# Helical contacts in a minibinder against an integrase N-terminal domain

Target, an integrase SAM-like N-terminal domain-containing protein from Gammaproteobacteria: MRPANQYQAEKHMEHLLSRKLTGNRHTKVKEHTRRAKRIAAIIWTQFQVGPYQYQIKHLHWYLHSQTKHLKPATRYRYWLTIKNILKALNKEAGWIGQLQGTWIKPEGAKHHVTTKD

Starting minibinder: QDLYYRFRIELEEAIEAIRQQGGLSEEEEDEAFMDIRTYFMIAFRNLLRRQIAAQGGNPDSEASQEQIRAELERFNSFLDEFFEEAQEAEEQA

Predicted complex (target, then binder):
Amino acid sequence: MRPANQYQAEKHMEHLLSRKLTGNRHTKVKEHTRRAKRIAAIIWTQFQVGPYQYQIKHLHWYLHSQTKHLKPATRYRYWLTIKNILKALNKEAGWIGQLQGTWIKPEGAKHHVTTKD
Amino acid sequence: QDLYYRFRIELEEAIEAIRQQGGLSEEEEDEAFMDIRTYFMIAFRNLLRRQIAAQGGNPDSEASQEQIRAELERFNSFLDEFFEEAQEAEEQA
């Protein structure tokens, strides 16, 4: 069901990850869940979709526009959280290639990649 | 214009409160900035919906939702500039 507000979107994300992150360390599960709920809140605010309605464009929008002012190491941690969301949705293999950018390295874009920023 | 000025004041107060805490790691500061960004995105959308309703419009109509989305994109650019300026000021201090 499509969430009616940002709070419901966060709850849908929390439920999704609680079922799928069983192999991760407990501390990392909590951090990924916290970041994922923030991702869900902002994506809902902009697009009125929850995690089960995500398209590639929603996650790319988040990575590109919502994390650009974070330090590279923090931006990378949000990328790891996005990858866990993709795993939980069974979309990683199909979508990860279209979600490349400077966020995939913890040191950031120390040298320009001509077309993949 | 006056609306963005008022939000800038609130944003500056929020950033000052974070910096007054002291002892935050780079990650903790970034997470606090993300909390601030999330809060103001939500607050701005709610304000736009209230303004549409006060003018007799339907904030849930397709036209209103498209207008709100466009205004959120502009506000998002404002937030980008604000946080860029805030980081530059910190580096010079």
């Amino acid at each position: 069901m499509r969430p009616a507000n940002q709070y419901q979107a966060e709850k849908h994300m929390e439920h999704l990850l609680s079922r799928k992150l069983t192999g991760n360390r407990h501390t990392k599960v909590k951090e990924h869940t916290r970041r994922a709920k923030r991702i869900a809140a902002i994506i809902w605010t902009q697009f009125q979709v929850g995690p089960y309605q995500y398209q590639i464009k929603h996650l790319h929008w988040y990575l590109h526009s919502q994390t650009k002012h974070l330090k590279p190491a923090t931006r990378y941690r949000y990328w790891l959280t996005i990858k866990n969301i993709l795993k939980a949705l069974n979309k990683e293999a199909g979508w990860i290639g279209q979600l490349q950018g400077t966020w995939i390295k913890p040191e950031g874009a120390k040298h320009h990649v001509t077309t993949k920023d | 214009q006056d609306l963005y000025y008022r939000f800038r004041i609130e944003l500056e107060e929020a950033i000052e409160a974070i910096r007054q805490q002291g002892g935050l790691s780079e990650e903790e500061e970034d997470e606090a900035f993300m909390d601030i960004r999330t809060y103001f995105m939500i607050a701005f959308r709610n304000l736009l919906r209230r303004q549409i309703a006060a003018q007799g419009g339907n904030p849930d109509s397709e036209a209103s939702q498209e207008q709100i989305r466009a205004e959120l994109e502009r506000f998002n650019s404002f937030l980008d500039e604000f946080f860029e300026e805030a980081q530059e000021a910190e580096e010079q201090a």

The binder's second helix ran from a basic patch on the target (Arg34, Arg38 and Arg77, beside Tyr78) toward target Trp44 and Thr45. Its third helix met target Gln46, Gln48 and Gln66, and both helices touched the target loop spanning Lys68 to Lys71. All structures and binding outcomes here were computed, not measured.

## Across both helices

The first mutant was Asp30Ser/Arg45Phe/Leu72Phe/Phe83Leu. Binder Asp30 had bonded to target Lys71 and Thr74, while Arg45, Leu72 and Phe83 had rested on target Trp44/Thr45, Thr45/Gln46 and His69, respectively. According to the prediction, it bound far worse than the starting design. No reliable complex emerged. Losing the aspartate's salt bridge may have hurt, but no swap was isolated.

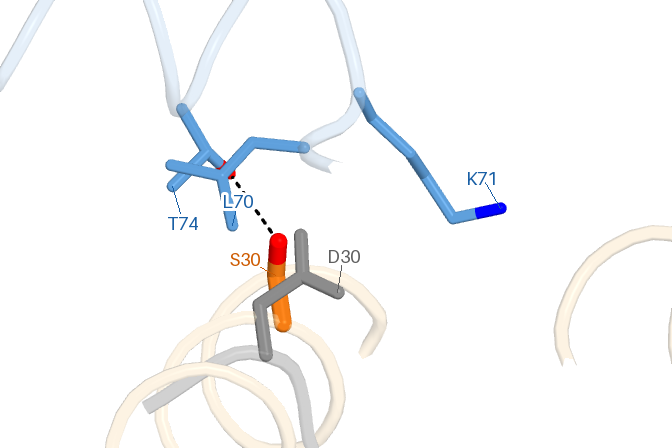
Asp30Ser near target Leu70, Lys71 and Thr74, with the old side chain gray, the new one orange and target residues blue. Throughout, dashed lines are the polar contacts of just the one model drawn; the text follows the consensus of the predictions, so the two can differ.

Arg45His/Asn76Asp/Phe83Glu/Glu84Ala again changed binder Arg45, along with Asn76, which had hydrogen-bonded to target Gln66, and two residues lying against target His69. I read the prediction as a large loss for binding. The model found no convincing placement, leaving the cause unresolved.

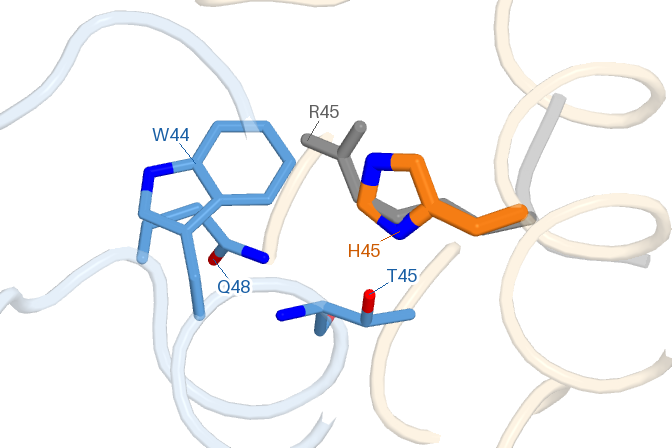
Arg45His with target Trp44, Thr45 and Gln48.

Glu27Pro/Arg37Leu/Arg45Ala/Leu72Asp altered the binder's contacts with target Arg77, Gln66, Trp44/Thr45 and Thr45/Gln46, respectively. Predicted binding dropped sharply, with no dependable pose. Proline can disrupt a helix and aspartate is a poor substitute for a greasy side chain, though neither could be singled out.

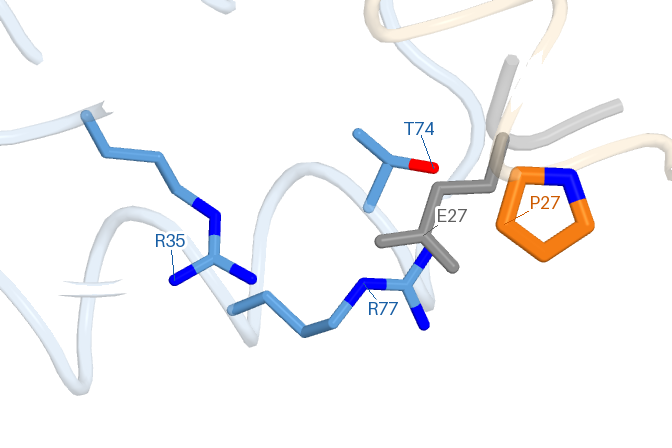
Glu27Pro with target Arg35, Thr74 and Arg77.

In Thr38Gln/Met41Thr/Asp80Tyr/Gln87Ser, three of the replaced binder residues had only grazed the target, whereas Asp80 had paired with target Lys68 and bonded to His69. The mutant was predicted to bind worse than the current lead, still the starting design. Binder Gln38 and Thr41 settled against target Ile42 and Thr45, and Tyr80 hydrogen-bonded to target Lys68. The lost charge pair was one possible cause.

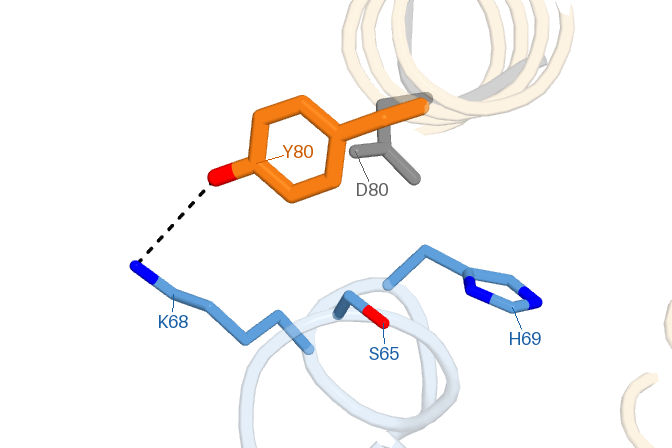
Asp80Tyr with target Ser65, Lys68 and His69.

## The middle of the second helix

Arg37Leu, now alone, replaced a binder side chain that had lain against and hydrogen-bonded to target Gln66. I took the computed result as a major loss. No trustworthy pose remained, suggesting that this polar surface needed arginine's reach or hydrogen bonding. This swap alone could have accounted for the earlier Glu27Pro combination's decline.

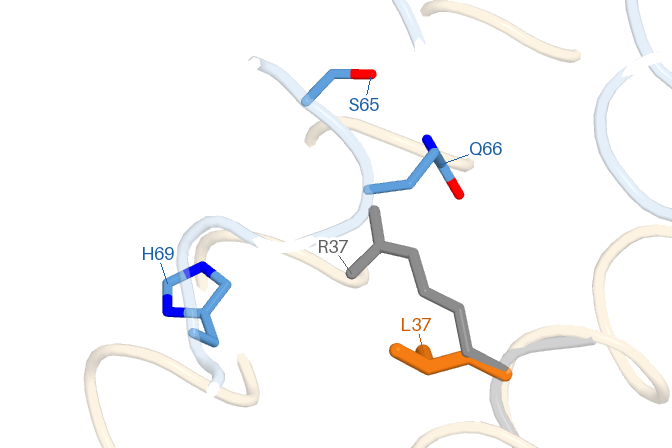
Arg37Leu, laid onto the earlier design's pose, with target Ser65, Gln66 and His69.

Ile42Val shortened a binder residue that had touched target Gln6 and Thr45. Modelled binding stayed about level, and the swap was not kept. Valine retained only the Gln6 contact, so the extra carbon apparently contributed little.

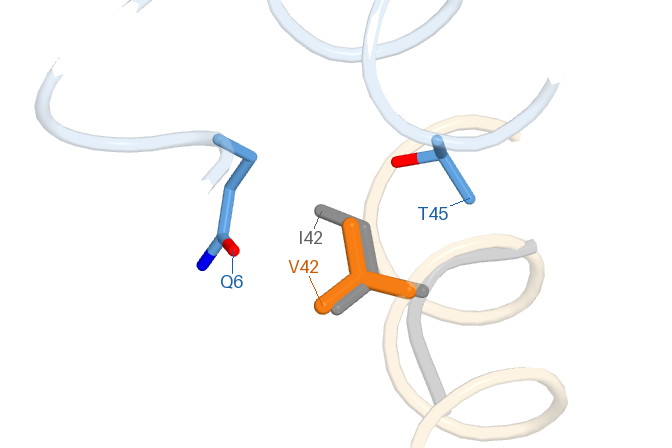
Ile42Val with target Gln6 and Thr45.

Met34Tyr changed the binder residue nestled among target Arg38, Leu70 and Tyr78. The prediction had it binding worse than the current lead. Tyrosine kept those neighbors and added a hydrogen bond to target Tyr62, but binder Glu31 stopped packing against target Arg34. The rigid ring perhaps fitted less comfortably than flexible methionine.

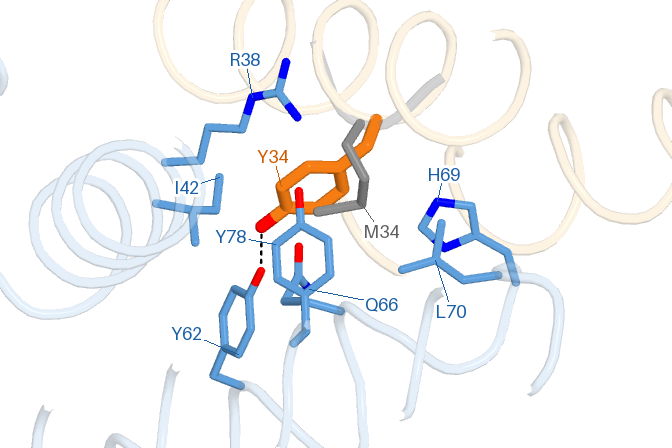
Met34Tyr with target Arg38, Ile42, Tyr62, Gln66, His69, Leu70 and Tyr78.

## The arginine patch and the glutamines

Glu31Arg/Arg45Trp/Glu73Arg/Phe83Asn came next. Binder Glu31 had formed salt bridges with target Arg34 and Arg38 and a hydrogen bond with Tyr78. The other three had touched target Trp44/Thr45, Gln46 (faintly) and His69. To my eye, the prediction was a severe loss. No credible complex formed; placing arginine among arginines was a plausible but unisolated cause.

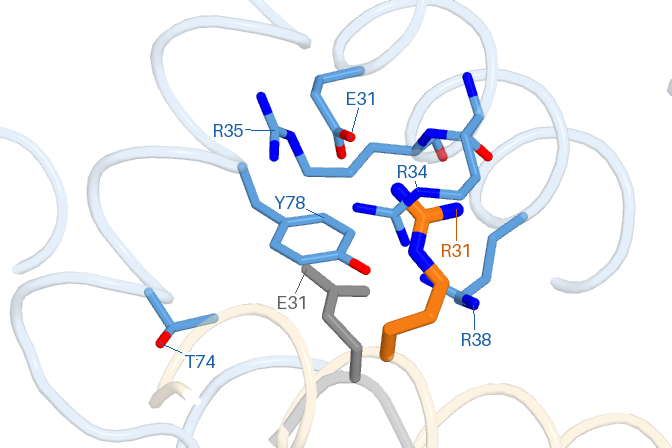
Glu31Arg, laid onto the earlier design's pose, with target Glu31, Arg34, Arg35, Arg38, Thr74 and Tyr78.

Glu73Asp shortened a residue on the binder's third helix that had only brushed target Gln46. Predicted binding rose, and this mutant became the current lead. Aspartate hydrogen-bonded to that glutamine, probably because the shorter, less mobile side chain held its carboxylate in a better position.

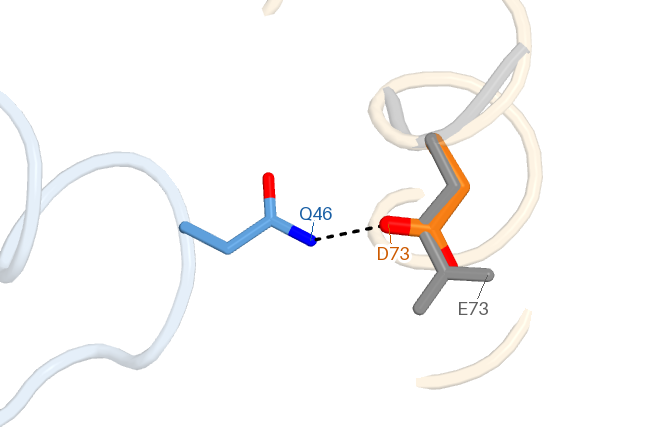
Glu73Asp with target Gln46.

Glu31Gln neutralized the binder glutamate that, in this lead, paired with target Arg35 and Arg38 and bonded to Tyr78. According to the prediction, it bound far worse. Glutamine hydrogen-bonded to target Arg38 and Tyr78 but could form no salt bridges. Since its shape was nearly unchanged, the charge itself seemed essential.

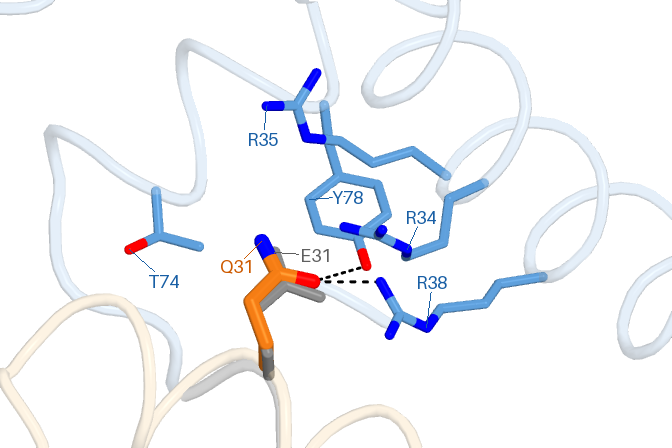
Glu31Gln with target Arg34, Arg35, Arg38, Thr74 and Tyr78.

Met41Phe enlarged a binder residue that had made only glancing contact with target Thr45 and Gln46. I saw the computed result as a non-event, and the lead stood. The ring lay against target Ile42, Thr45, Gln46 and Trp61, while binder Asn76 lost a hydrogen bond to target Gln46. The wider contact brought no evident benefit.

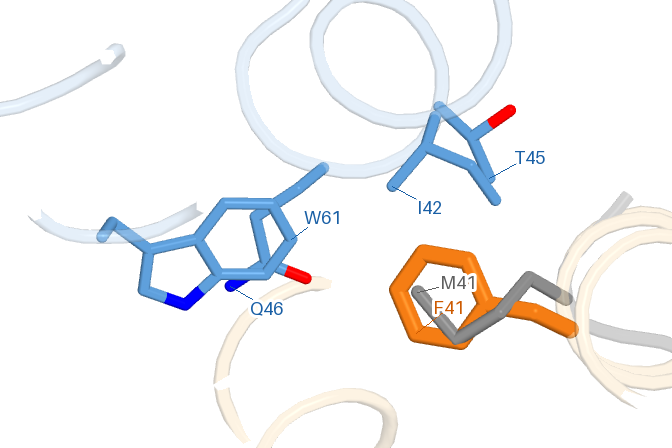
Met41Phe with target Ile42, Thr45, Gln46 and Trp61.

Asn76His replaced the binder amide that bridged target Gln46 and Gln66 in the current lead. Modelled binding dropped. Histidine kept only the bond to Gln66. The previous mutant had shed the same Gln46 bond without a net penalty, so the ring's bulk or geometry may also have mattered.

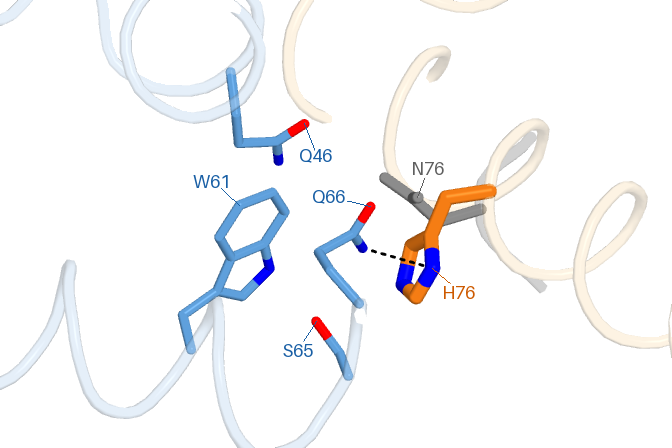
Asn76His with target Gln46, Trp61, Ser65 and Gln66.

## Along the target helix from Arg34 to Gln46

Met41Ala cut back the binder methionine that skimmed target Thr45 and Gln46. It was predicted to bind about as well as the current lead and was not retained. Alanine scarcely reached target Ile42 and Thr45. With both large and small replacements tolerated, this position appeared to carry little load.

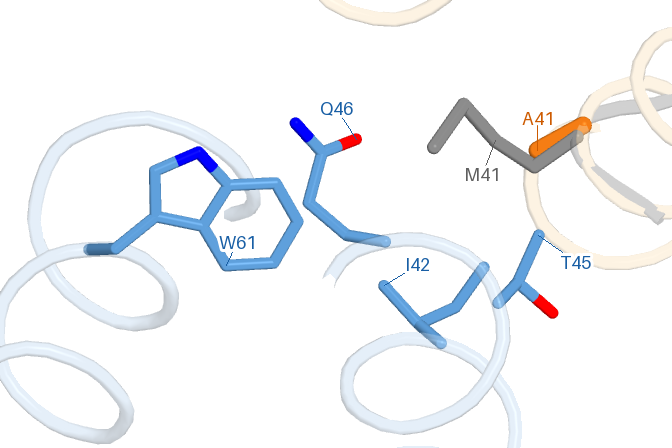
Met41Ala with target Ile42, Thr45, Gln46 and Trp61.

Thr38Ser removed a methyl group from a binder residue resting on target Ile42. I counted the prediction as a gain, and this mutant, which retained Asp73, became the current lead. Serine contacted both target Arg38 and Ile42, and binder Ile42 also reached target Ile42, although binder Asn76 lost its bond to target Gln46. The smaller residue probably let the helices sit closer.

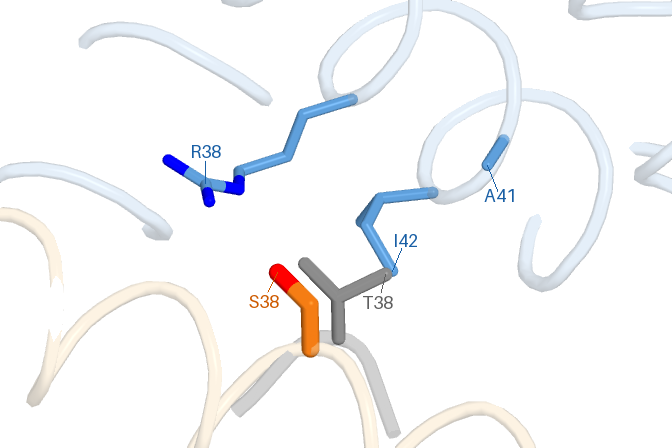
Thr38Ser with target Arg38, Ala41 and Ile42.

Glu31Lys reversed the charge of the binder residue paired with target Arg34 and Arg38 and bonded to Tyr78. Predicted binding fell steeply. Lysine sat against the like-charged target Arg34, and binder Glu27 lost its salt bridge to target Arg77. As with glutamine, the likely problem was the missing negative charge, here compounded by repulsion.

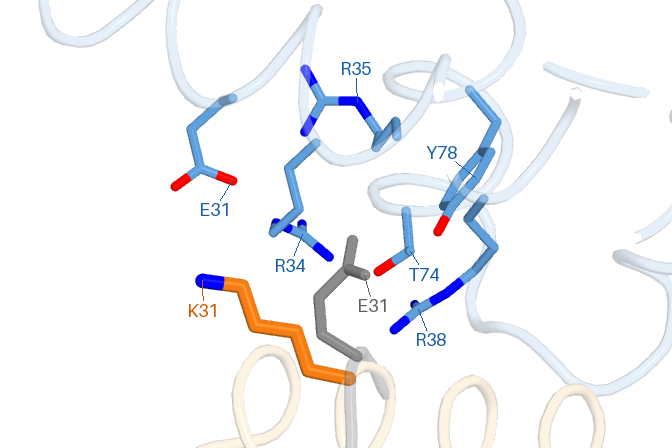
Glu31Lys with target Glu31, Arg34, Arg35, Arg38, Thr74 and Tyr78.

Phe33Tyr/Met41Phe/Arg45Tyr/Asn46Arg changed four residues on the binder's second helix. Phe33 and Asn46 had made no stable contact, Met41 had made only light ones, and Arg45 had lain on target Trp44 and Thr45, bonding to the latter's backbone. According to the prediction, this mutant bound better than the current lead, and all four swaps were kept.

Binder Tyr33 grazed target His69, Phe41 covered target Ile42, Thr45, Gln46 and Trp61, Tyr45 rested on target Trp44 and Thr45, and Arg46 hydrogen-bonded to target Gln6. Elsewhere, binder Arg37 and Gln65 gained hydrogen bonds to the target's Ser65 backbone and Gln48. Aromatic packing and new polar contacts may have acted together. No single swap could be credited, and Met41Phe alone had made no clear difference in an earlier lead.

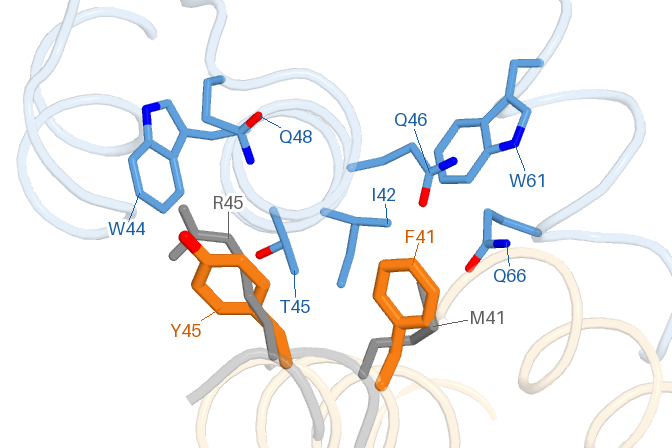
Met41Phe and Arg45Tyr with target Ile42, Trp44, Thr45, Gln46, Gln48, Trp61 and Gln66.

## The interface as a whole

The best design overall carried Phe33Tyr/Thr38Ser/Met41Phe/Arg45Tyr/Asn46Arg/Glu73Asp. It had a confidently modelled interface and was predicted to bind far better than the start.

Final sequence: QDLYYRFRIELEEAIEAIRQQGGLSEEEEDEAYMDIRSYFFIAFYRLLRRQIAAQGGNPDSEASQEQIRAELDRFNSFLDEFFEEAQEAEEQA

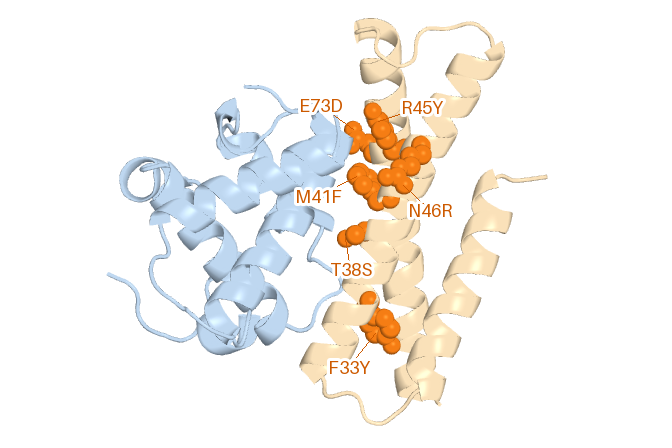
The final complex, with the target pale blue, the binder pale orange and side chains that differ from the start as orange spheres.

The predictions most clearly favored glutamate at binder position 31, facing the target's arginines and Tyr78, and arginine at 37, beside target Ser65 to His69. They also favored flexible methionine at binder position 34, a small serine at 38 against target Ile42, and short polar side chains at 73 and 76 for target Gln46 and Gln66.

Binder position 41 tolerated very different sizes, and 42 accepted valine. Tyr33, Tyr45 and Arg46 were supported only as part of a group. Binder Asp30, Leu72, Asp80 and Phe83 kept their contacts but were never varied alone, so retaining them was the cautious choice. The predictions argued against a neutral or positive residue at binder position 31, leucine at 37, and the rings tried at 34 and 76.